A phenylalanine on a loop of the target, a DUF5640 domain-containing protein from Planococcaceae, lay against three side chains from CDR3 of the starting nanobody. Around it were strands bearing hydrophobic and charged residues. All structures and effects described here were computed, and none was measured in an experiment.

Target sequence: MKWMRVLPIVLLTFLLAACGDSQLNLEGEWDANGSDGVAGSFDFKNNDLLTMDFGAMKFSYEWEVKGNQLHIVDKKDGEVKRDYFYEIEQHDKENITLYELDEDGKRVEGATIKLSK

Starting nanobody: QVQLVESGGGLVQAGDSLRLSCAASGLTDSIDYLGWFRQAPGREREFVASINLEDGSTYGTDSVKGRFAISRDNAKNTMYLQMNSLKPEDTAVYYCAAIEMPSLFTFKYYWGQGTQVTVSS

Modelled complex:
Amino acid sequence: MKWMRVLPIVLLTFLLAACGDSQLNLEGEWDANGSDGVAGSFDFKNNDLLTMDFGAMKFSYEWEVKGNQLHIVDKKDGEVKRDYFYEIEQHDKENITLYELDEDGKRVEGATIKLSK
Amino acid sequence: QVQLVESGGGLVQAGDSLRLSCAASGLTDSIDYLGWFRQAPGREREFVASINLEDGSTYGTDSVKGRFAISRDNAKNTMYLQMNSLKPEDTAVYYCAAIEMPSLFTFKYYWGQGTQVTVSS
């Protein structure tokens, strides 16, 4: 009978490092602090609804992320009343800075929102 | 021009009711909320109640919750503050406000001249 050499199988597991521009996940509730000291709570819902709660005043907007930009849309009667664009800087999973963008896509000086969990 | 004129203030006894009115004119599409604020002598102006102009939802601060009710008559462009079970601590000048948020976290206020409410014990 033929002798077969049994080769040991070395299982090499490689952790694939995700090249991650898309670990960004805004979904859920955040503590929000504006650069002028106003505080609130943002809740980014998975149905594209953003609720912003400043205590005495609450706002409901639509939100969308494309790349590193957050687009926030205020609609009235199905029409865009106003919108806002932010550049997203993620420091870690629980800390994000939003930089308001002007019509030319440039950061508006001194207009930031800090989100934290 | 946004103009706000309060009326209905006066002198009342503890436990009485009073209804304030705010006649609003020149409201722009950018106005998101109307509200009532108050300022007692030697104190800072404080929030009392608000109404969302889009959906009509209301909010009142804890010290007035269950006693004060904000409402609006859209046909007359008039906001009201119904004040029930008044206490001496409610003594203040009451201000009507129109509120917009021109950018996120930036609020702009338009104020009336105020109406005095005095509650004696």

Numbering runs sequentially along each chain and follows no antibody scheme. Every mutation was made in the binder, on the running best, which was initially the starting nanobody.

The first design put arginine in place of Leu104, a CDR3 residue nestled among the target's Met52, Tyr61, Ile72, Tyr84, Tyr86 and Ile113. Predicted binding was much weaker. Arginine left that pocket for the target's Glu100, Val108 and Ala111, probably because burying a charge among hydrophobic side chains is costly.

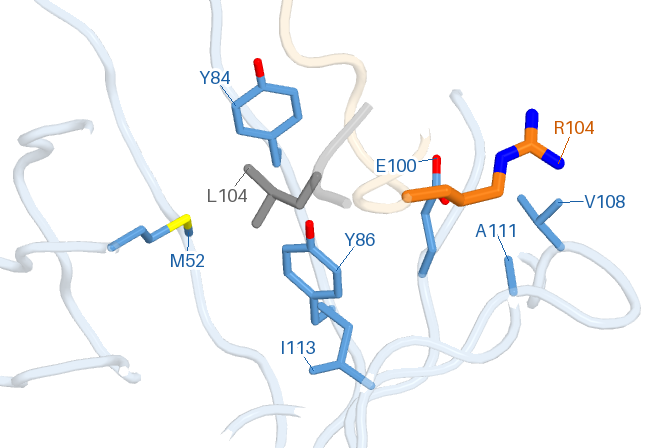
Arginine in place of Leu104 near the target's Met52, Tyr84 and Glu100, with the old side chain gray, the new one orange and target residues blue. In every panel, a dashed line is a polar contact in that particular model; a bond that most other predictions lack is treated as absent in the text.

Next came tyrosine in place of CDR2's Ser50, which hydrogen-bonded to the backbone of the target's Ala56, and phenylalanine in place of CDR3's Ser103, which grazed the target's Tyr84 and Glu100. The design ranked far worse. No reliable pose emerged; either ring might have crowded the interface.

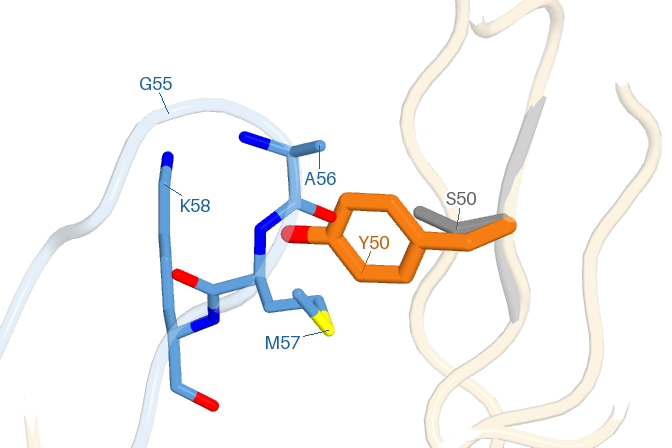
Tyrosine in place of Ser50, overlaid on the earlier pose beside target residues Gly55 to Lys58.

Glycine in place of Ser50 was paired with proline in place of Asp32, a CDR1 residue that touched the target's Phe59, sat near its Asp74 and formed salt bridges with its Lys81 and Arg82. Computed binding went down sharply. Proline kept only the Phe59 contact and glycine made no lasting one, so lost polar bonds at either position could have been responsible.

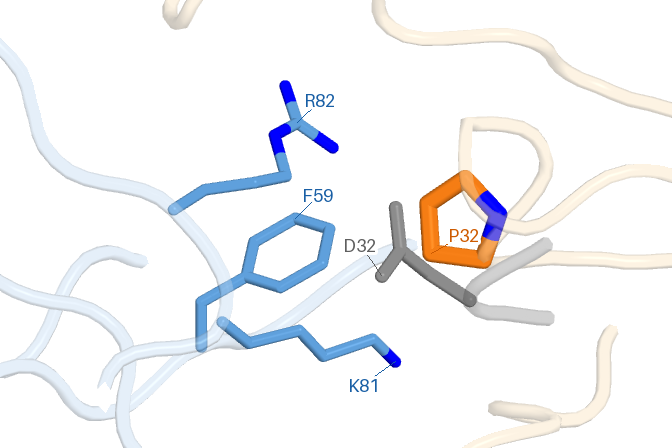
Proline in place of Asp32, with the target's Phe59, Lys81 and Arg82.

Aspartate in place of the pocket-filling Leu104 was predicted to destabilize the complex. It touched the target's Ala111 and lay near the like charge of its Glu100. With both charges ranking worse here, the pocket appeared to need a nonpolar occupant.

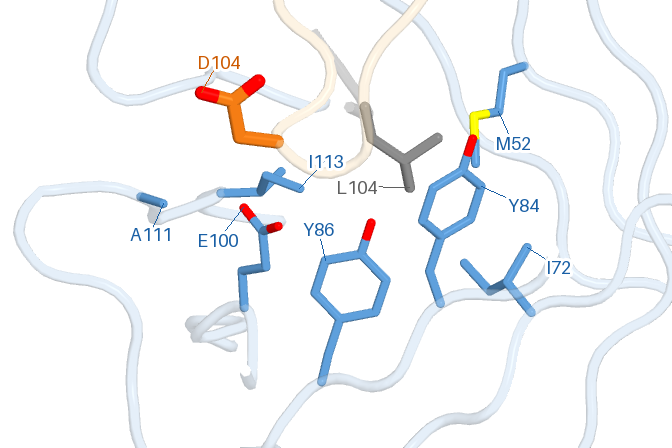
Aspartate in place of Leu104, with the target's Tyr84, Tyr86, Glu100 and Ala111.

Another design had tryptophan in place of CDR3's Phe105, which covered the target's Ala32, Asn33, Gly34, Val38, Ala39, Phe42, Phe54 and Ile113. It was predicted to bind more weakly. Tryptophan hydrogen-bonded to the target's Val38 backbone, but the binder's Leu104 lost touch with the target's Ile113, suggesting that the larger ring disturbed its neighbor.

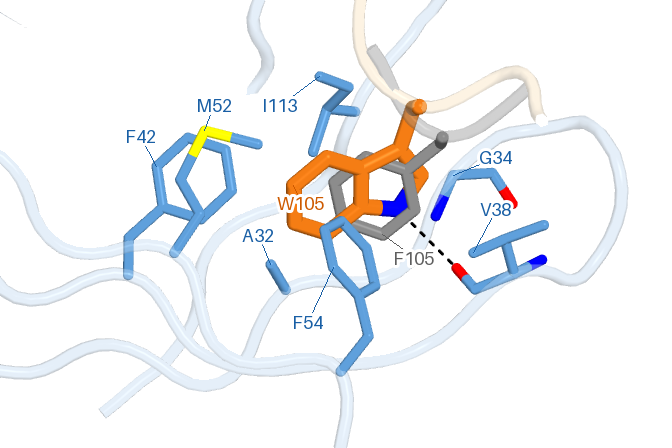
Tryptophan in place of Phe105, among the target's Val38, Phe42, Phe54 and Ile113.

The same tryptophan was then combined with alanine in place of CDR1's Tyr33, which rested on the target's Met57 and Phe59 and hydrogen-bonded to its Lys58 backbone. This pair ranked far worse and could not be placed with confidence. Since tryptophan alone had cost less, losing the tyrosine probably added to the damage.

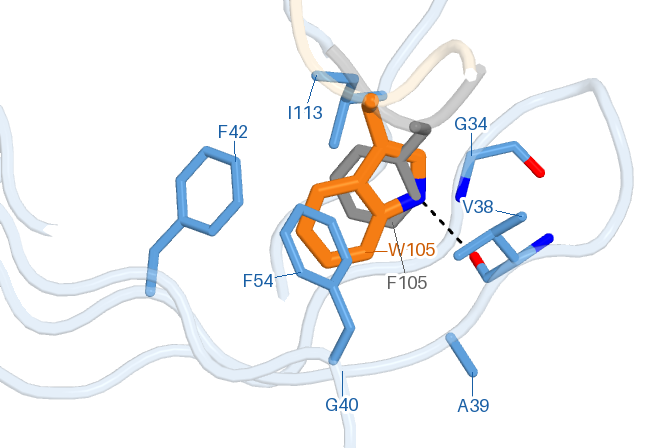
Tryptophan in place of Phe105, shown with the target's Val38, Phe42 and Phe54.

Valine in place of Pro102 came with arginine in place of Ser103; both original CDR3 residues brushed the target's Tyr84, and the serine also its Glu100. Predicted binding was stronger, and this became the running best. Arginine formed a salt bridge with Glu100, while the backbone of the binder's Met101 gained a hydrogen bond to the target's Arg82. The charge pairing was a plausible cause, though neither mutation was tested alone.

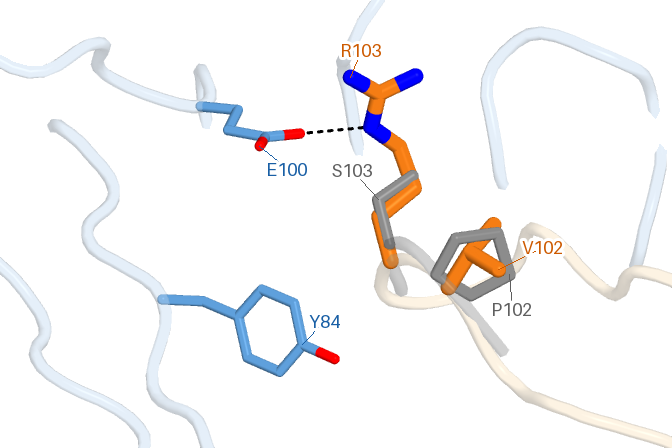
Valine in place of Pro102 and arginine in place of Ser103, with the target's Tyr84 and Glu100.

The following design carried aspartate in place of CDR2's Tyr59, which lay on the target's Gly55 and Ala56, and tyrosine in place of the broadly contacting Phe105. Computed binding went down. Aspartate paired with the target's Lys58, and Tyr105 added hydrogen bonds to the target's backbone. These bonds may not have repaid the lost CDR2 packing or the cost of burying a hydroxyl.

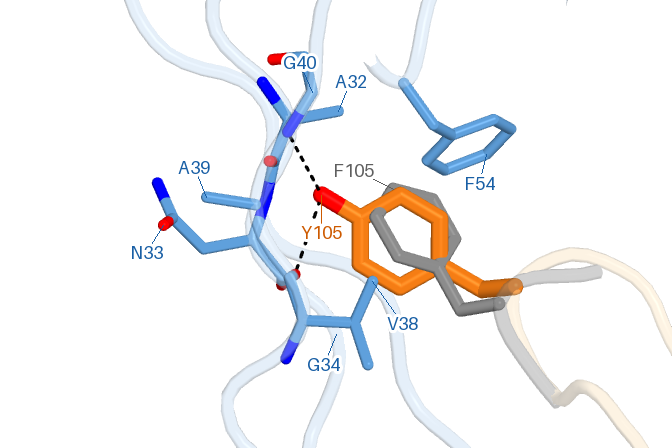
Tyrosine in place of Phe105, with the target's Ala32, Asn33, Val38 and Gly40.

Aspartate in place of CDR1's Ser30, which skimmed the target's Lys81 and Arg82, accompanied isoleucine in place of Leu104 in the pocket. The pair was predicted to stabilize the complex, and both were carried forward. Isoleucine exchanged the target's Tyr61 for its Ile72, while Asp30 still made only marginal contact. Either a better pocket fit or longer-range attraction to the two basic residues could have helped.

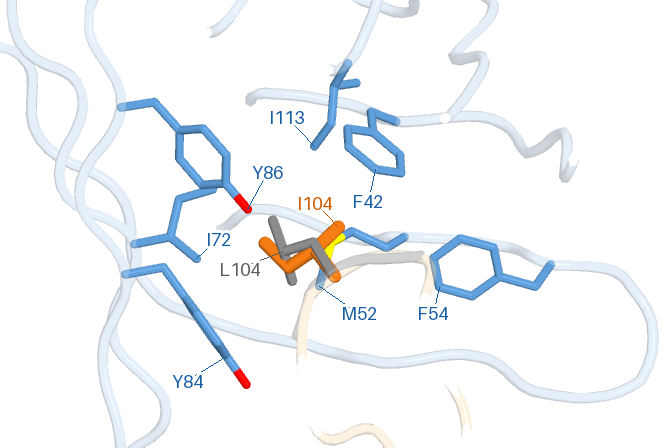
Isoleucine in place of Leu104, surrounded by the target's Phe42, Met52, Ile72, Tyr84 and Tyr86.

With glutamine in place of Ser50, the partner of the target's Ala56 backbone, predicted binding was weaker. Glutamine preserved the hydrogen bond and added packing against Ala56, so the contacts did not explain the loss; space may have been tight.

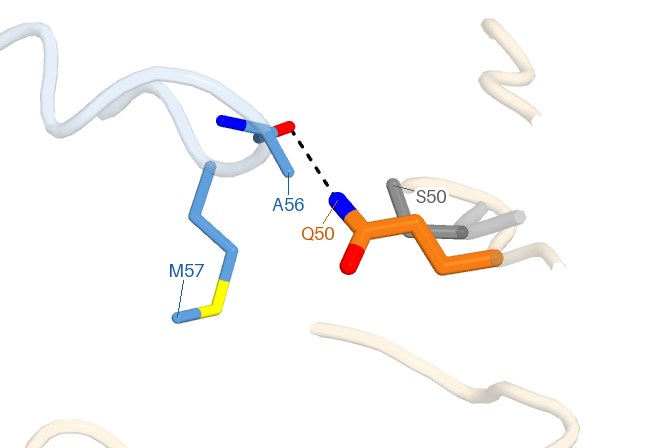
Glutamine in place of Ser50, beside the target's Ala56 and Met57.

Alanine in place of CDR2's Ser57, which had no persistent target contact, left computed binding about the same. Alanine did not engage the target either, and the running best kept its serine.

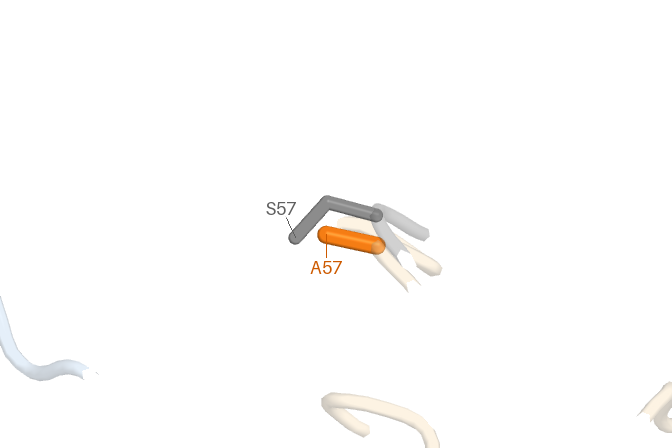
Alanine in place of Ser57, with no target residue close enough to draw.

Proline in place of the salt-bridging Asp32 returned, now with tryptophan in place of CDR3's Phe107, which lay across the target's Phe54, Met57 and Phe59. The design was predicted to bind far more weakly. Asp32's salt bridges vanished, although the binder's Asp30 picked up Arg82, and tryptophan traded Phe59 for the target's Val38. Both proline designs had fared badly, which cast suspicion on that mutation without isolating it.

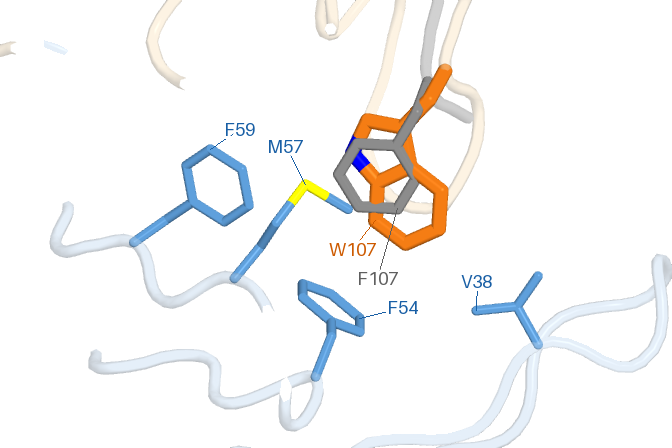
Tryptophan in place of Phe107, with the target's Val38, Phe54, Met57 and Phe59.

Glycine in place of Tyr33, which touched target residues Met57 to Phe59, was tried with phenylalanine in place of CDR3's Tyr109, which only grazed Met57. The design ranked worse. Glycine scarcely reached Met57, and the binder's Phe109 and Phe107 both lost it. Uncovering this methionine was a likely cost.

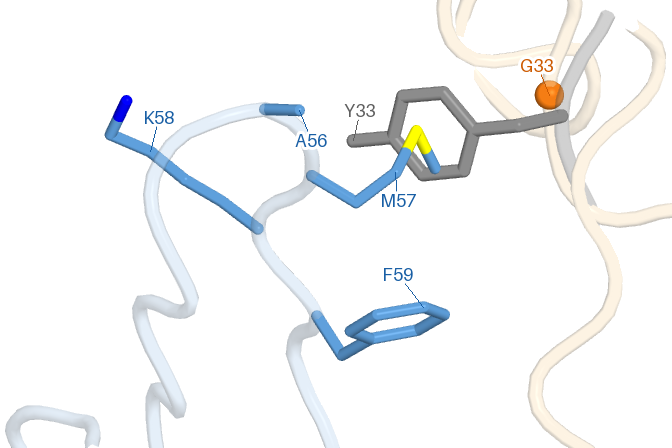
Glycine in place of Tyr33, facing target residues Ala56 to Phe59.

Then came alanine in place of Phe105, whose ring spanned the target from Ala32 to Phe54 and Ile113. Computed binding went up, making this the running best. Alanine touched only the target's Val38 and Phe54, but the binder's Thr106 gained a hydrogen bond to the target's Asp36 and Phe107 reached Val38, while Asp32 lost its bridge to Lys81. Given the results with tryptophan and tyrosine, a small residue perhaps let CDR3 settle with less strain.

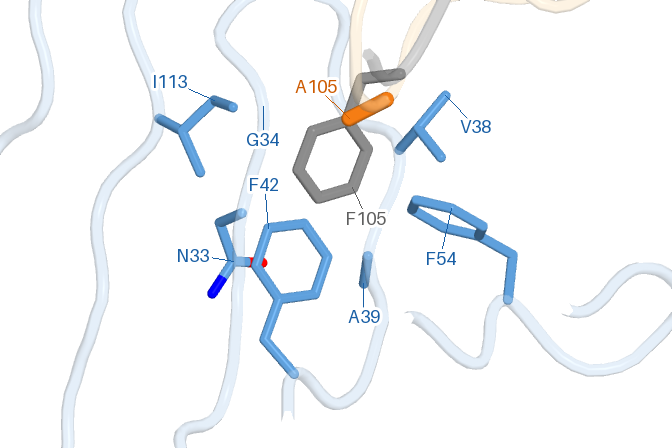
Alanine in place of Phe105, near the target's Val38, Phe42 and Phe54.

Valine in place of CDR3's Ile99, which leaned on the target's Met57, made little difference to predicted binding and was not kept. The contact survived, so the extra carbon seemed dispensable.

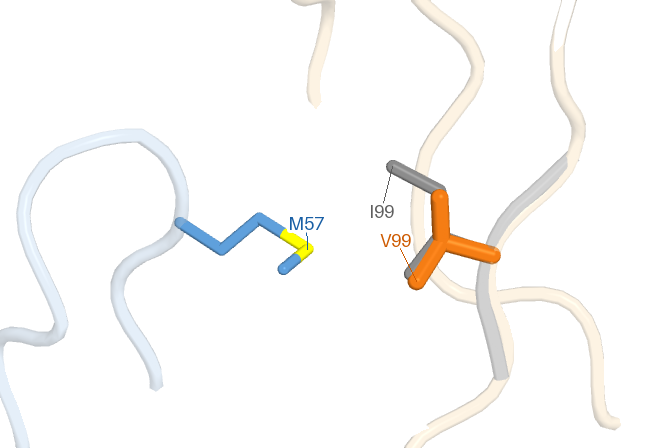
Valine in place of Ile99, beside the target's Met57.

Lysine in place of Asp32, then bridging to the target's Arg82, was combined with isoleucine in place of Phe107, which covered the target's Val38, Phe54, Met57 and Phe59. Predicted binding was much weaker. Lysine paired with the target's Asp74 instead, and isoleucine lost Met57 and Phe59. A positive charge near Arg82, the missing ring, or both could account for this.

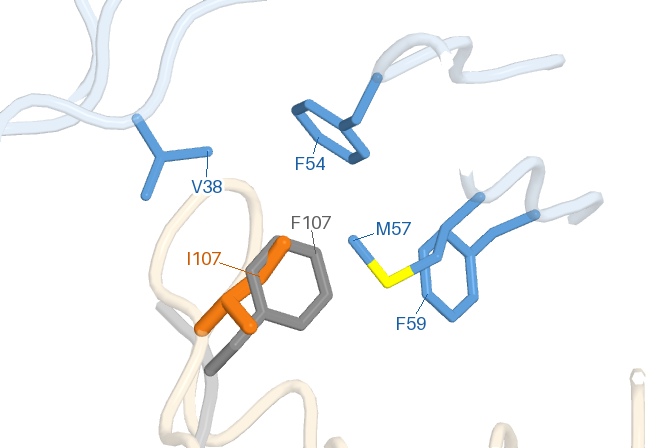
Isoleucine in place of Phe107, with the target's Val38, Phe54, Met57 and Phe59.

The best design overall carried Asp30, Val102, Arg103, Ile104 and Ala105. It ranked far better than the start, and its interface was predicted with confidence.

Final nanobody: QVQLVESGGGLVQAGDSLRLSCAASGLTDDIDYLGWFRQAPGREREFVASINLEDGSTYGTDSVKGRFAISRDNAKNTMYLQMNSLKPEDTAVYYCAAIEMVRIATFKYYWGQGTQVTVSS

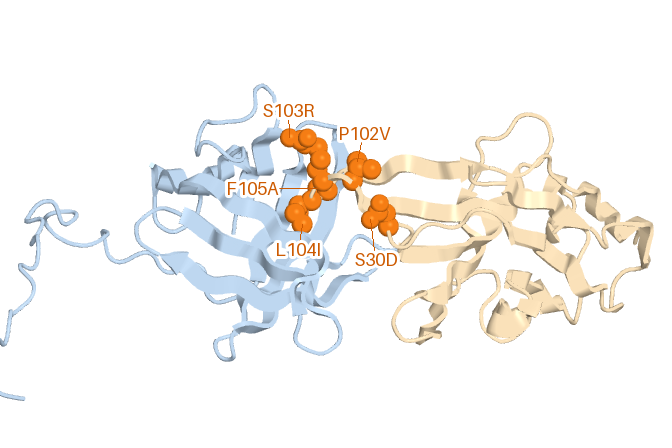
The final complex, with the target pale blue, the binder pale orange and the mutated side chains as orange spheres.

The predictions favored a hydrophobic core. Binder position 104 needed a nonpolar side chain, leucine or isoleucine, in the pocket lined by the target's Met52, Tyr84, Tyr86 and Ile113, whereas position 105 did best with alanine. The binder's Tyr33, Met101 and Phe107 covered the target's Phe54, Met57 and Phe59, and Tyr59 with the small, polar Ser50 held the loop at the target's Ala56. Around this core, the favored designs set Asp32 against the target's Arg82 and Arg103 against its Glu100.

The predictions argued against charge at binder position 104, enlarging 50 or 105 and, less certainly because those mutations came in pairs, replacing Asp32, Tyr33, Tyr59 or Phe107. More contacts did not reliably mean stronger predicted binding.